# Fitting a helical minibinder to a polyketide cyclase family protein

The binder covers a largely nonpolar surface built from a pair of tryptophans near the target's N terminus, nearby loops and strands, and the start of a helix. The target is an Actinomycetes protein of the polyketide cyclase / dehydrase and lipid transport family, and the binder has 89 residues and three helices.

Target sequence: MTWWIAHAERALSQDVPAPPERVRDFYVDLDNLKLVHPLIVAVQALSRTETRDGYRQSYRVIDRIPMGPLNLEVRYRARLHVPVHGAVHTEADQFPRVRLRATVTFAPVAAGTRLTERIAIAAPRPLASYTTRAAVQAHAAMLAGIRSYFESS

Starting binder sequence: NGLTEAEQEAKYDEWMGIARAANPSEAQLKRDLAKVREVLAFIQNYLARVLATGSTSKSAREAIDLLRVMVQEAQIYEAAVLQLLKEKQ

Backbone model:
């Protein structure tokens, strides 16, 4: 473990007007998430591995993050671990040494689904405050976008 | 305009305390040095690109200020790693 790496955890939720299985099916396909994620500009599905209890899917992703008069282009690999049922787990490893991990749950509520992301963020200490704020803002917008997608469907 | 000298000293002392508690090996410190330098080069390159635009907008000034603090913090971490390596030798 690199001692100059800072760690943070955040939880984000949205109530989505659709059954849990539909919200989960939407979430686990990064081509869908590209439609609602504020920073993703490209997604390429890579490998898919079947497991006894579900599957793993990896992607190559390109984000563009506005910073000052320029956009910071970030190219990274994302991995989803999708059990047959229940929580989904995600990992994204970004240069330089930024890692996001999430556990995503789809709880039934009266109006549909409470979608919750519990996000663990690891970043070099000089970048950690900025990275954490940017990740929370992007994921909050993405969850709101998922809600809006199902509201208009 | 970045961190003051007092803030830089405080950061260095904080980081040295964390590092000494972790007690990394010489081999780990050499790997850490390479990684810290990679991060520093990344931040310095982006700062140089922002400065090259010549922009004086509020967003440009805010980005420059943020990037300068990031460079200073990375330089402090590099200095701490170098000092810890010296102590292992």
């Amino acid at each position: 473990m690199t001692w100059w790496i800072a760690h943070a955890e955040r939880a984000l939720s949205q109530d989505v007007p659709a059954p849990p299985e539909r919200v989960r099916d939407f979430y686990v396909d990064l081509d869908n998430l590209k439609l609602v994620h504020p920073l993703i500009v490209a997604v390429q599905a890579l490998s898919r591995t079947e497991t006894r209890d579900g599957y793993r899917q990896s992607y190559r992703v390109i984000d563009r993050i506005p910073m000052g008069p320029l956009n910071l282009e970030v190219r990274y690999r994302a991995r989803l671990h999708v059990p047959v049922h229940g929580a989904v787990h995600t990992e994204a490893d970004q240069f330089p040494r930024v890692r996001l991990r999430a556990t995503v749950t789809f709880a039934p509520v009266a109006a549909g689904t409470r979608l919750t992301e519990r996000i663990a963020i690891a970043a070099p200490r000089p970048l950690a405050s900025y990275t954490t704020r940017a990740a929370v803002q992007a994921h909050a917008a993405m969850l709101a976008g998922i809600r809006s997608y199902f509201e208009s469907s | 305009n970045g961190l003051t000298e007092a803030e830089q000293e405080a950061k260095y002392d904080e980081w040295m305390g964390i590092a000494r508690a972790a007690n990394p090996s010489e081999a780990q410190l050499k790997r850490d040095l390479a990684k810290v330098r990679e991060v520093l080069a990344f931040i310095q390159n982006y700062l140089a690109r922002v400065l090259a635009t010549g922009s004086t907008s509020k967003s440009a000034r805010e980005a420059i200020d943020l990037l300068r603090v990031m460079v200073q913090e990375a330089q402090i971490y590099e200095a701490a790693v170098l000092q810890l390596l010296k102590e292992k030798q």

All structures and mutation effects here are computed predictions, and none is measured. Each step mutates the parent, meaning the best design so far, and is judged against it.

## Helix 2 and the target's F95 loop

Step 1 is F42M, in binder helix 2, where the phenylalanine rests against target L72, F95 and P96. Once F42M is in place, the binder is predicted to bind about as before, so the parent stays. Methionine keeps target F95 and P96 and trades L72 for L127, while binder Y46 loses some contacts. An aromatic ring seems optional here.

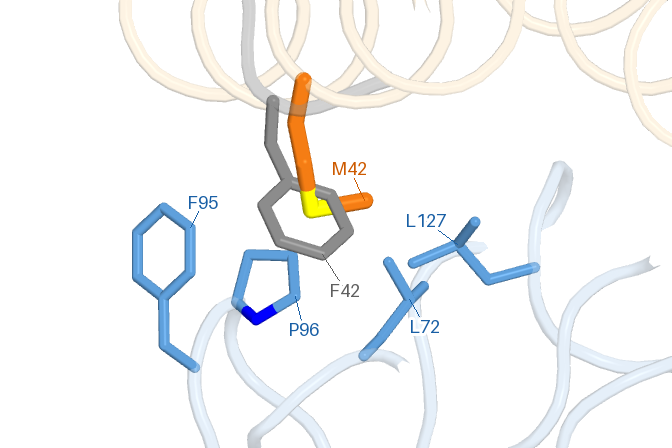
F42M near target L72, F95, P96 and L127, with the old side chain gray, the new one orange and target residues blue. Dashes in these pictures mark polar contacts in a single prediction; the description keeps to bonds found in a majority of the models.

Step 2 is V36Y/Y77D. Binder V36, in helix 2, touches target W4, and binder Y77, in helix 3, lies against target R125 and P126. The thing to know about this pair is that it greatly weakens the predicted interaction, and it is dropped. No reliable pose emerges. Tyrosine may crowd the tryptophan, or aspartate may suit its surroundings poorly, but the effects cannot be separated.

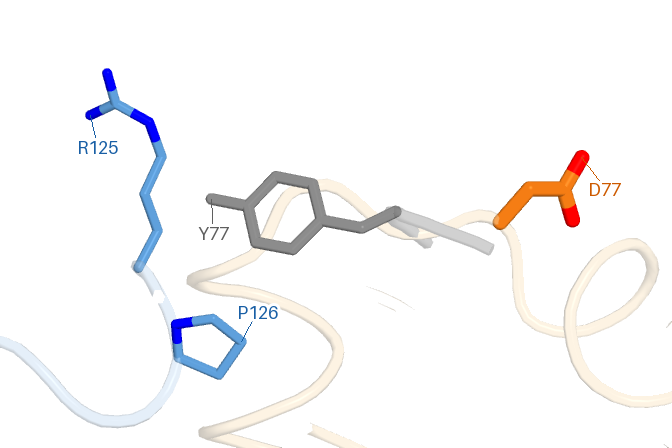
Y77D laid onto the parent's pose, with target R125 and P126.

Step 3 is L29I/E38I, both in helix 2. Binder L29 only grazes target W3, while binder E38 touches target F95 and forms a salt bridge with R97. The way I see it, the pair is a non-event for predicted binding, and the parent stays. Binder I29 makes no consistent contact, and I38 still meets target F95. The salt bridge may be worth little, as is common when water competes for the charges.

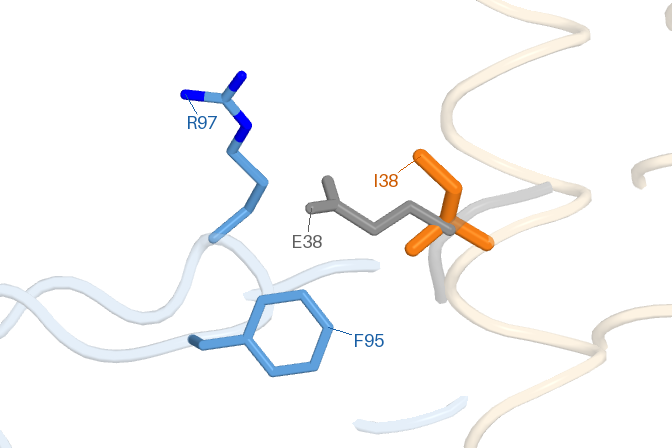
E38I beside target F95 and R97.

## Across the face, from target W4 to P69

Step 4 is I43M, at a helix 2 position touching target L127. Carrying I43M, the binder roughly matches the parent in modelled binding, and the mutation is not kept. Methionine reaches the same leucine, suggesting that either nonpolar side chain serves.

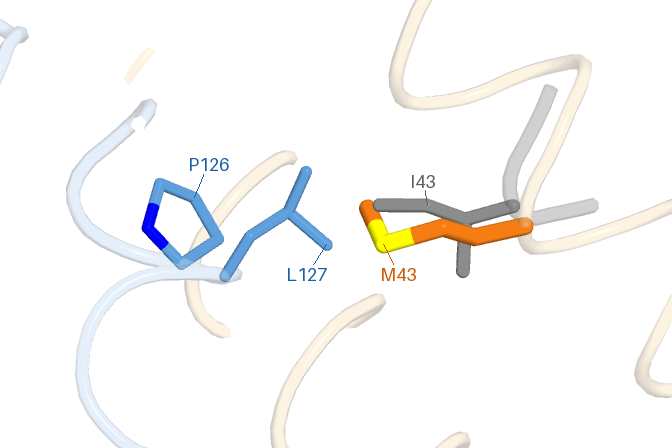
I43M beside target P126 and L127.

Step 5 is A60E, where the helix 3 alanine sits against target P69. The predicted effect of A60E on binding is unfavorable, so alanine stays. Glutamate still touches the proline, which offers its charge no partner, and the likely cost is partly removing a carboxylate from water. Binder L66 also loses target M67, but that happens in neutral steps too.

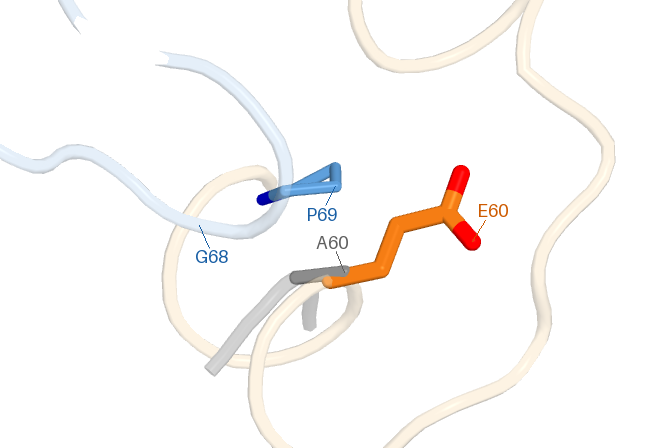
A60E beside target G68 and P69.

Step 6 is V36R/E38D, changing the valine on target W4 and the glutamate on target F95 and R97. With this pair, the binder is predicted to grip far worse, and the parent stays. The pose is too uncertain to read contacts from. Both this step and step 2 enlarge binder position 36, which suggests crowding, although the shorter acid at 38 may contribute.

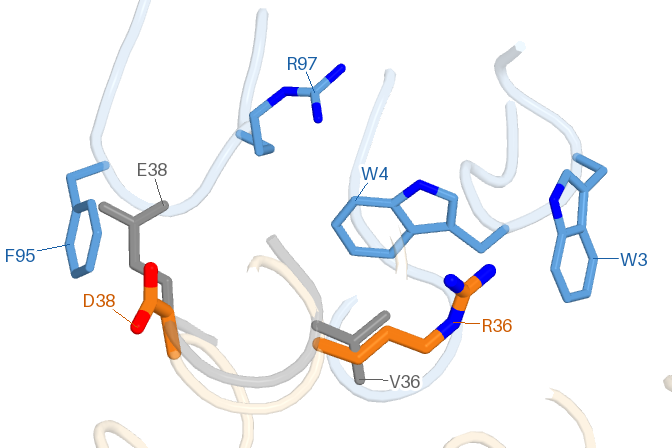
V36R/E38D with target W3, W4, F95 and R97.

Step 7 is Y46S. This helix 2 tyrosine touches target M67, L70 and L72 and hydrogen bonds to the backbone of M67 and L70. Once serine replaces it, the binder is expected to bind much as before, and the parent is retained. Serine makes no lasting target contact, while binder V50 picks up target L70. That may compensate, or the tyrosine may contribute less than its contacts suggest.

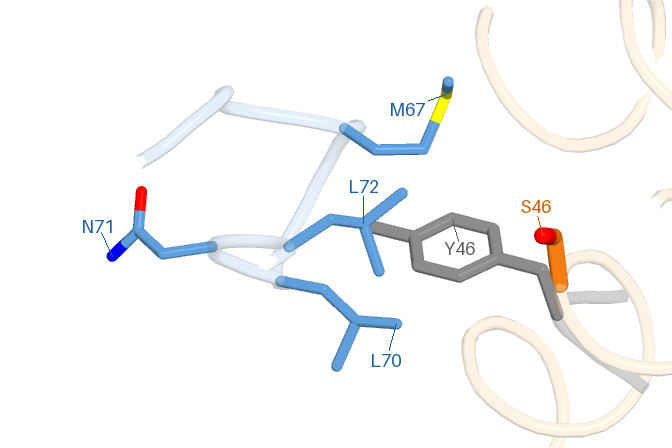
Y46S with target M67, L70, N71 and L72.

## The target's tryptophan pair and P126

Step 8 is K35G. The helix 2 lysine lies against target W4 and R97, placing its positive charge near the arginine's. The thing to know about K35G is that it strengthens the predicted interaction, and this variant becomes the parent. Glycine only brushes those residues. Relief of charge repulsion probably outweighs the lost packing and glycine's usual cost in a helix.

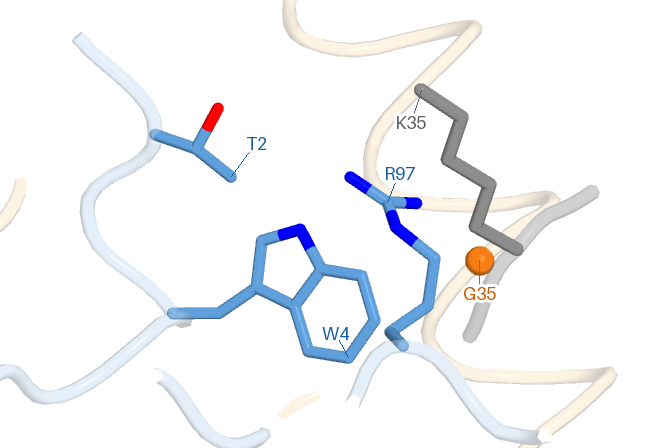
K35G with target T2, W4 and R97.

Step 9 is E73W, at a helix 3 position touching target P126. As I read it, E73W is a loss for predicted binding, so glutamate stays. Tryptophan meets the same proline and finds no new partner. The contacts do not explain the loss.

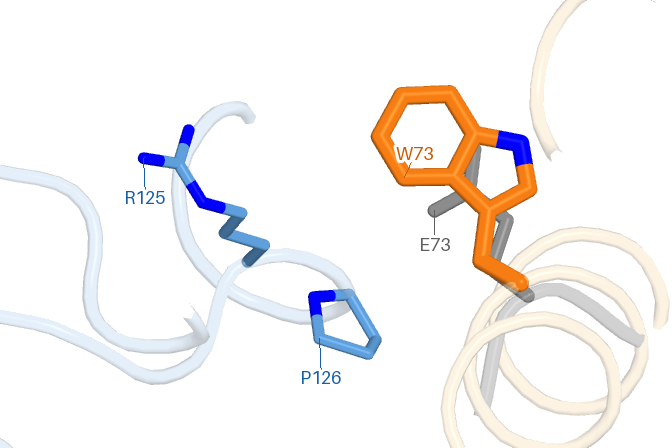
E73W beside target R125 and P126.

Step 10 is Y77L, replacing the tyrosine that lies on target R125 and P126. Carrying Y77L, the binder far outperforms the parent in modelled binding, and the mutation joins K35G in the new parent. Leucine keeps target P126, leaves R125 and reaches W3 and W4. Some helix 2 contacts fall away, including the hydrogen bond from binder Y46 to target M67. The gain plausibly comes from a compact nonpolar side chain fitting between the tryptophans and the proline.

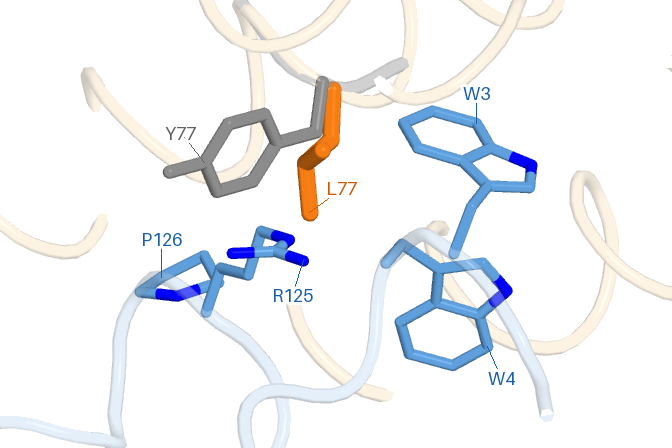
Y77L with target W3, W4, R125 and P126.

Step 11 is V36W/V39W. Both helix 2 valines touch target W4, and binder V39 also meets target P96, P124 and L127. The computed verdict on binding is strongly unfavorable, and the valines stay. Binder W36 reaches target W4, P124 and P126, and binder W39 meets target F95, P96 and L127. However, binder D32 loses its hydrogen bond to target W3, and binder F42 leaves target F95 and P96. Together the large rings seem to disrupt their neighbors' fit, even as new contacts form elsewhere.

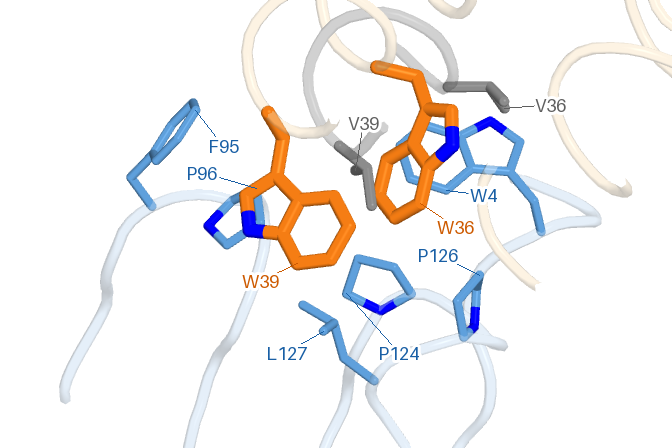
V36W/V39W with target W4, F95, P96, P124, P126 and L127.

## Along helix 2 and its neighbors

Step 12 is F42S/L66M. Binder F42 rests on target F95 and P96, and binder L66, in helix 3, on target Y130. With this pair, the predicted grip is about the same, and neither mutation is kept. Serine scarcely reaches the loop, while methionine holds target Y130 and adds M67. The changes may offset each other, though step 1 also suggests that position 42 is tolerant.

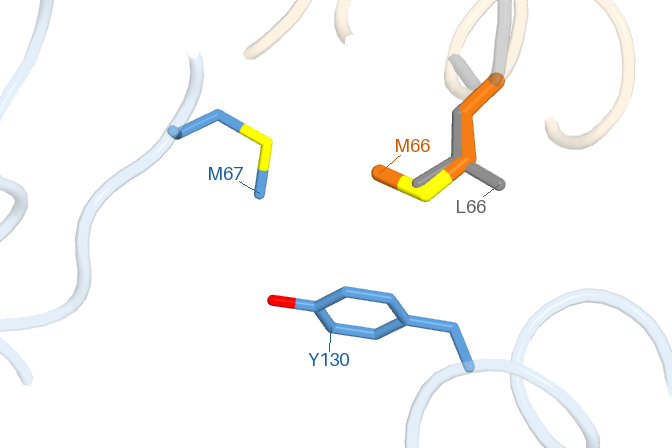
L66M with target M67 and Y130.

Step 13 is Y46I/V50I, both in helix 2. In this parent, binder Y46 touches target L72, and binder V50 touches target P69 and L70. Once both are isoleucine, the binder is predicted to bind more tightly, and the variant becomes the parent. The new side chains keep the same partners, while binder T53 loses target L70. A snugger nonpolar fit is possible, but the contacts do not explain the gain, and neither mutation can be credited alone.

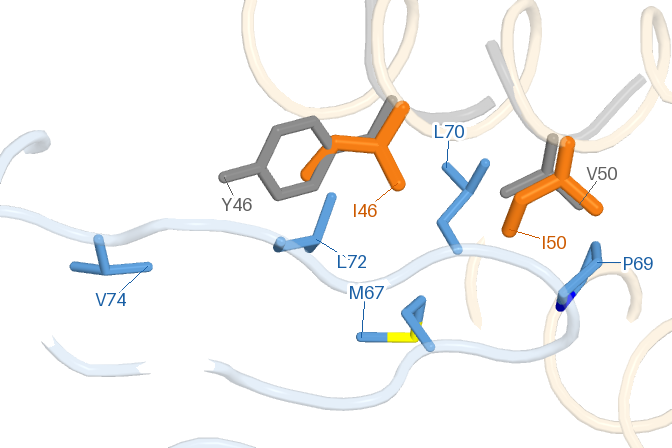
Y46I/V50I with target M67, P69, L70, L72 and V74.

Step 14 is D32L. This helix 2 aspartate hydrogen bonds to target W3 and W4 and lies against W4. What matters about D32L is that it sharply weakens the predicted interaction, so aspartate stays. Leucine still touches W4, but the hydrogen bonds vanish and the pose shifts. Binder A19 and V36 leave the target tryptophans, and binder E5 forms a salt bridge with target R60. The aspartate's hydrogen bonds probably hold the binder in register.

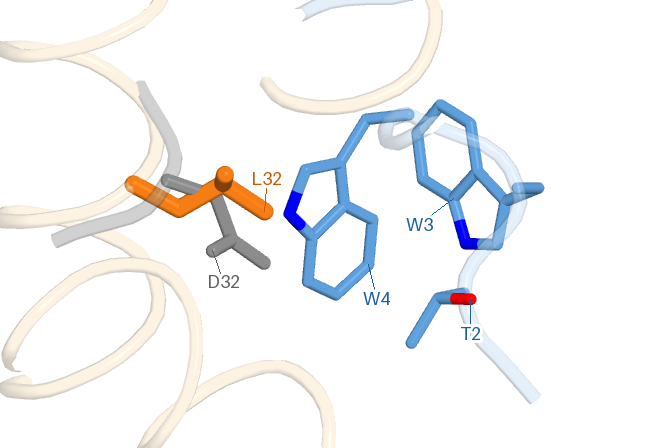
D32L with target T2, W3 and W4.

Step 15 is E38I alone, in a parent whose glutamate touches target F95 without a salt bridge. To my eye, E38I makes little difference to predicted binding, and the parent stays. Isoleucine keeps that contact, while binder M70 loses target L127. As in step 3, the charge seems dispensable.

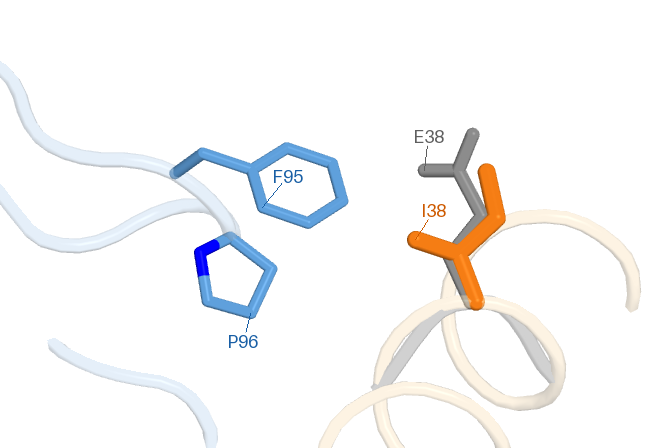
E38I beside target F95 and P96.

## The whole interface

The best design is the step 13 variant, carrying K35G/Y46I/V50I/Y77L. Its predicted binding is far better than that of the starting design, and its interface is modelled with confidence.

Final binder sequence: NGLTEAEQEAKYDEWMGIARAANPSEAQLKRDLAGVREVLAFIQNILARILATGSTSKSAREAIDLLRVMVQEAQILEAAVLQLLKEKQ

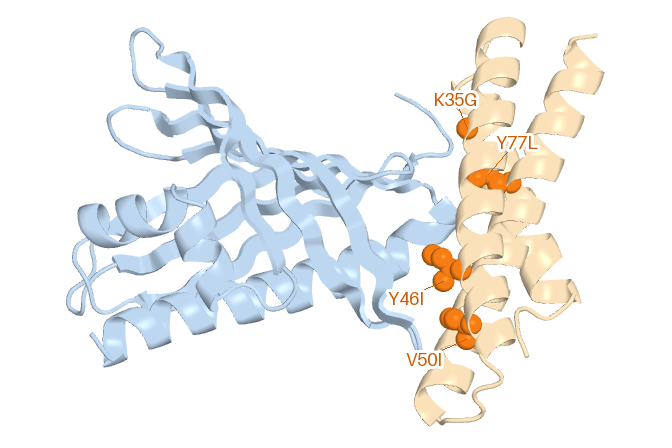
The final complex, with the target pale blue, the binder pale orange and the side chains that differ from the start as orange spheres.

At target W3 and W4, the predictions favor a hydrogen-bonding aspartate at binder position 32 and a leucine at 77 that spans to target P126. They favor keeping small valines at 36 and 39, although the evidence against bulk there comes only from paired mutations. Beside target R97, they prefer glycine to a positively charged lysine at binder position 35. Against target P69, L70 and L72, they favor isoleucines together at binder positions 46 and 50.

Binder positions 38, 42 and 43 appear more forgiving. The predictions argue against glutamate in place of the small alanine at 60, tryptophan at 73, and trading the hydrogen bonds at 32 for a nonpolar contact.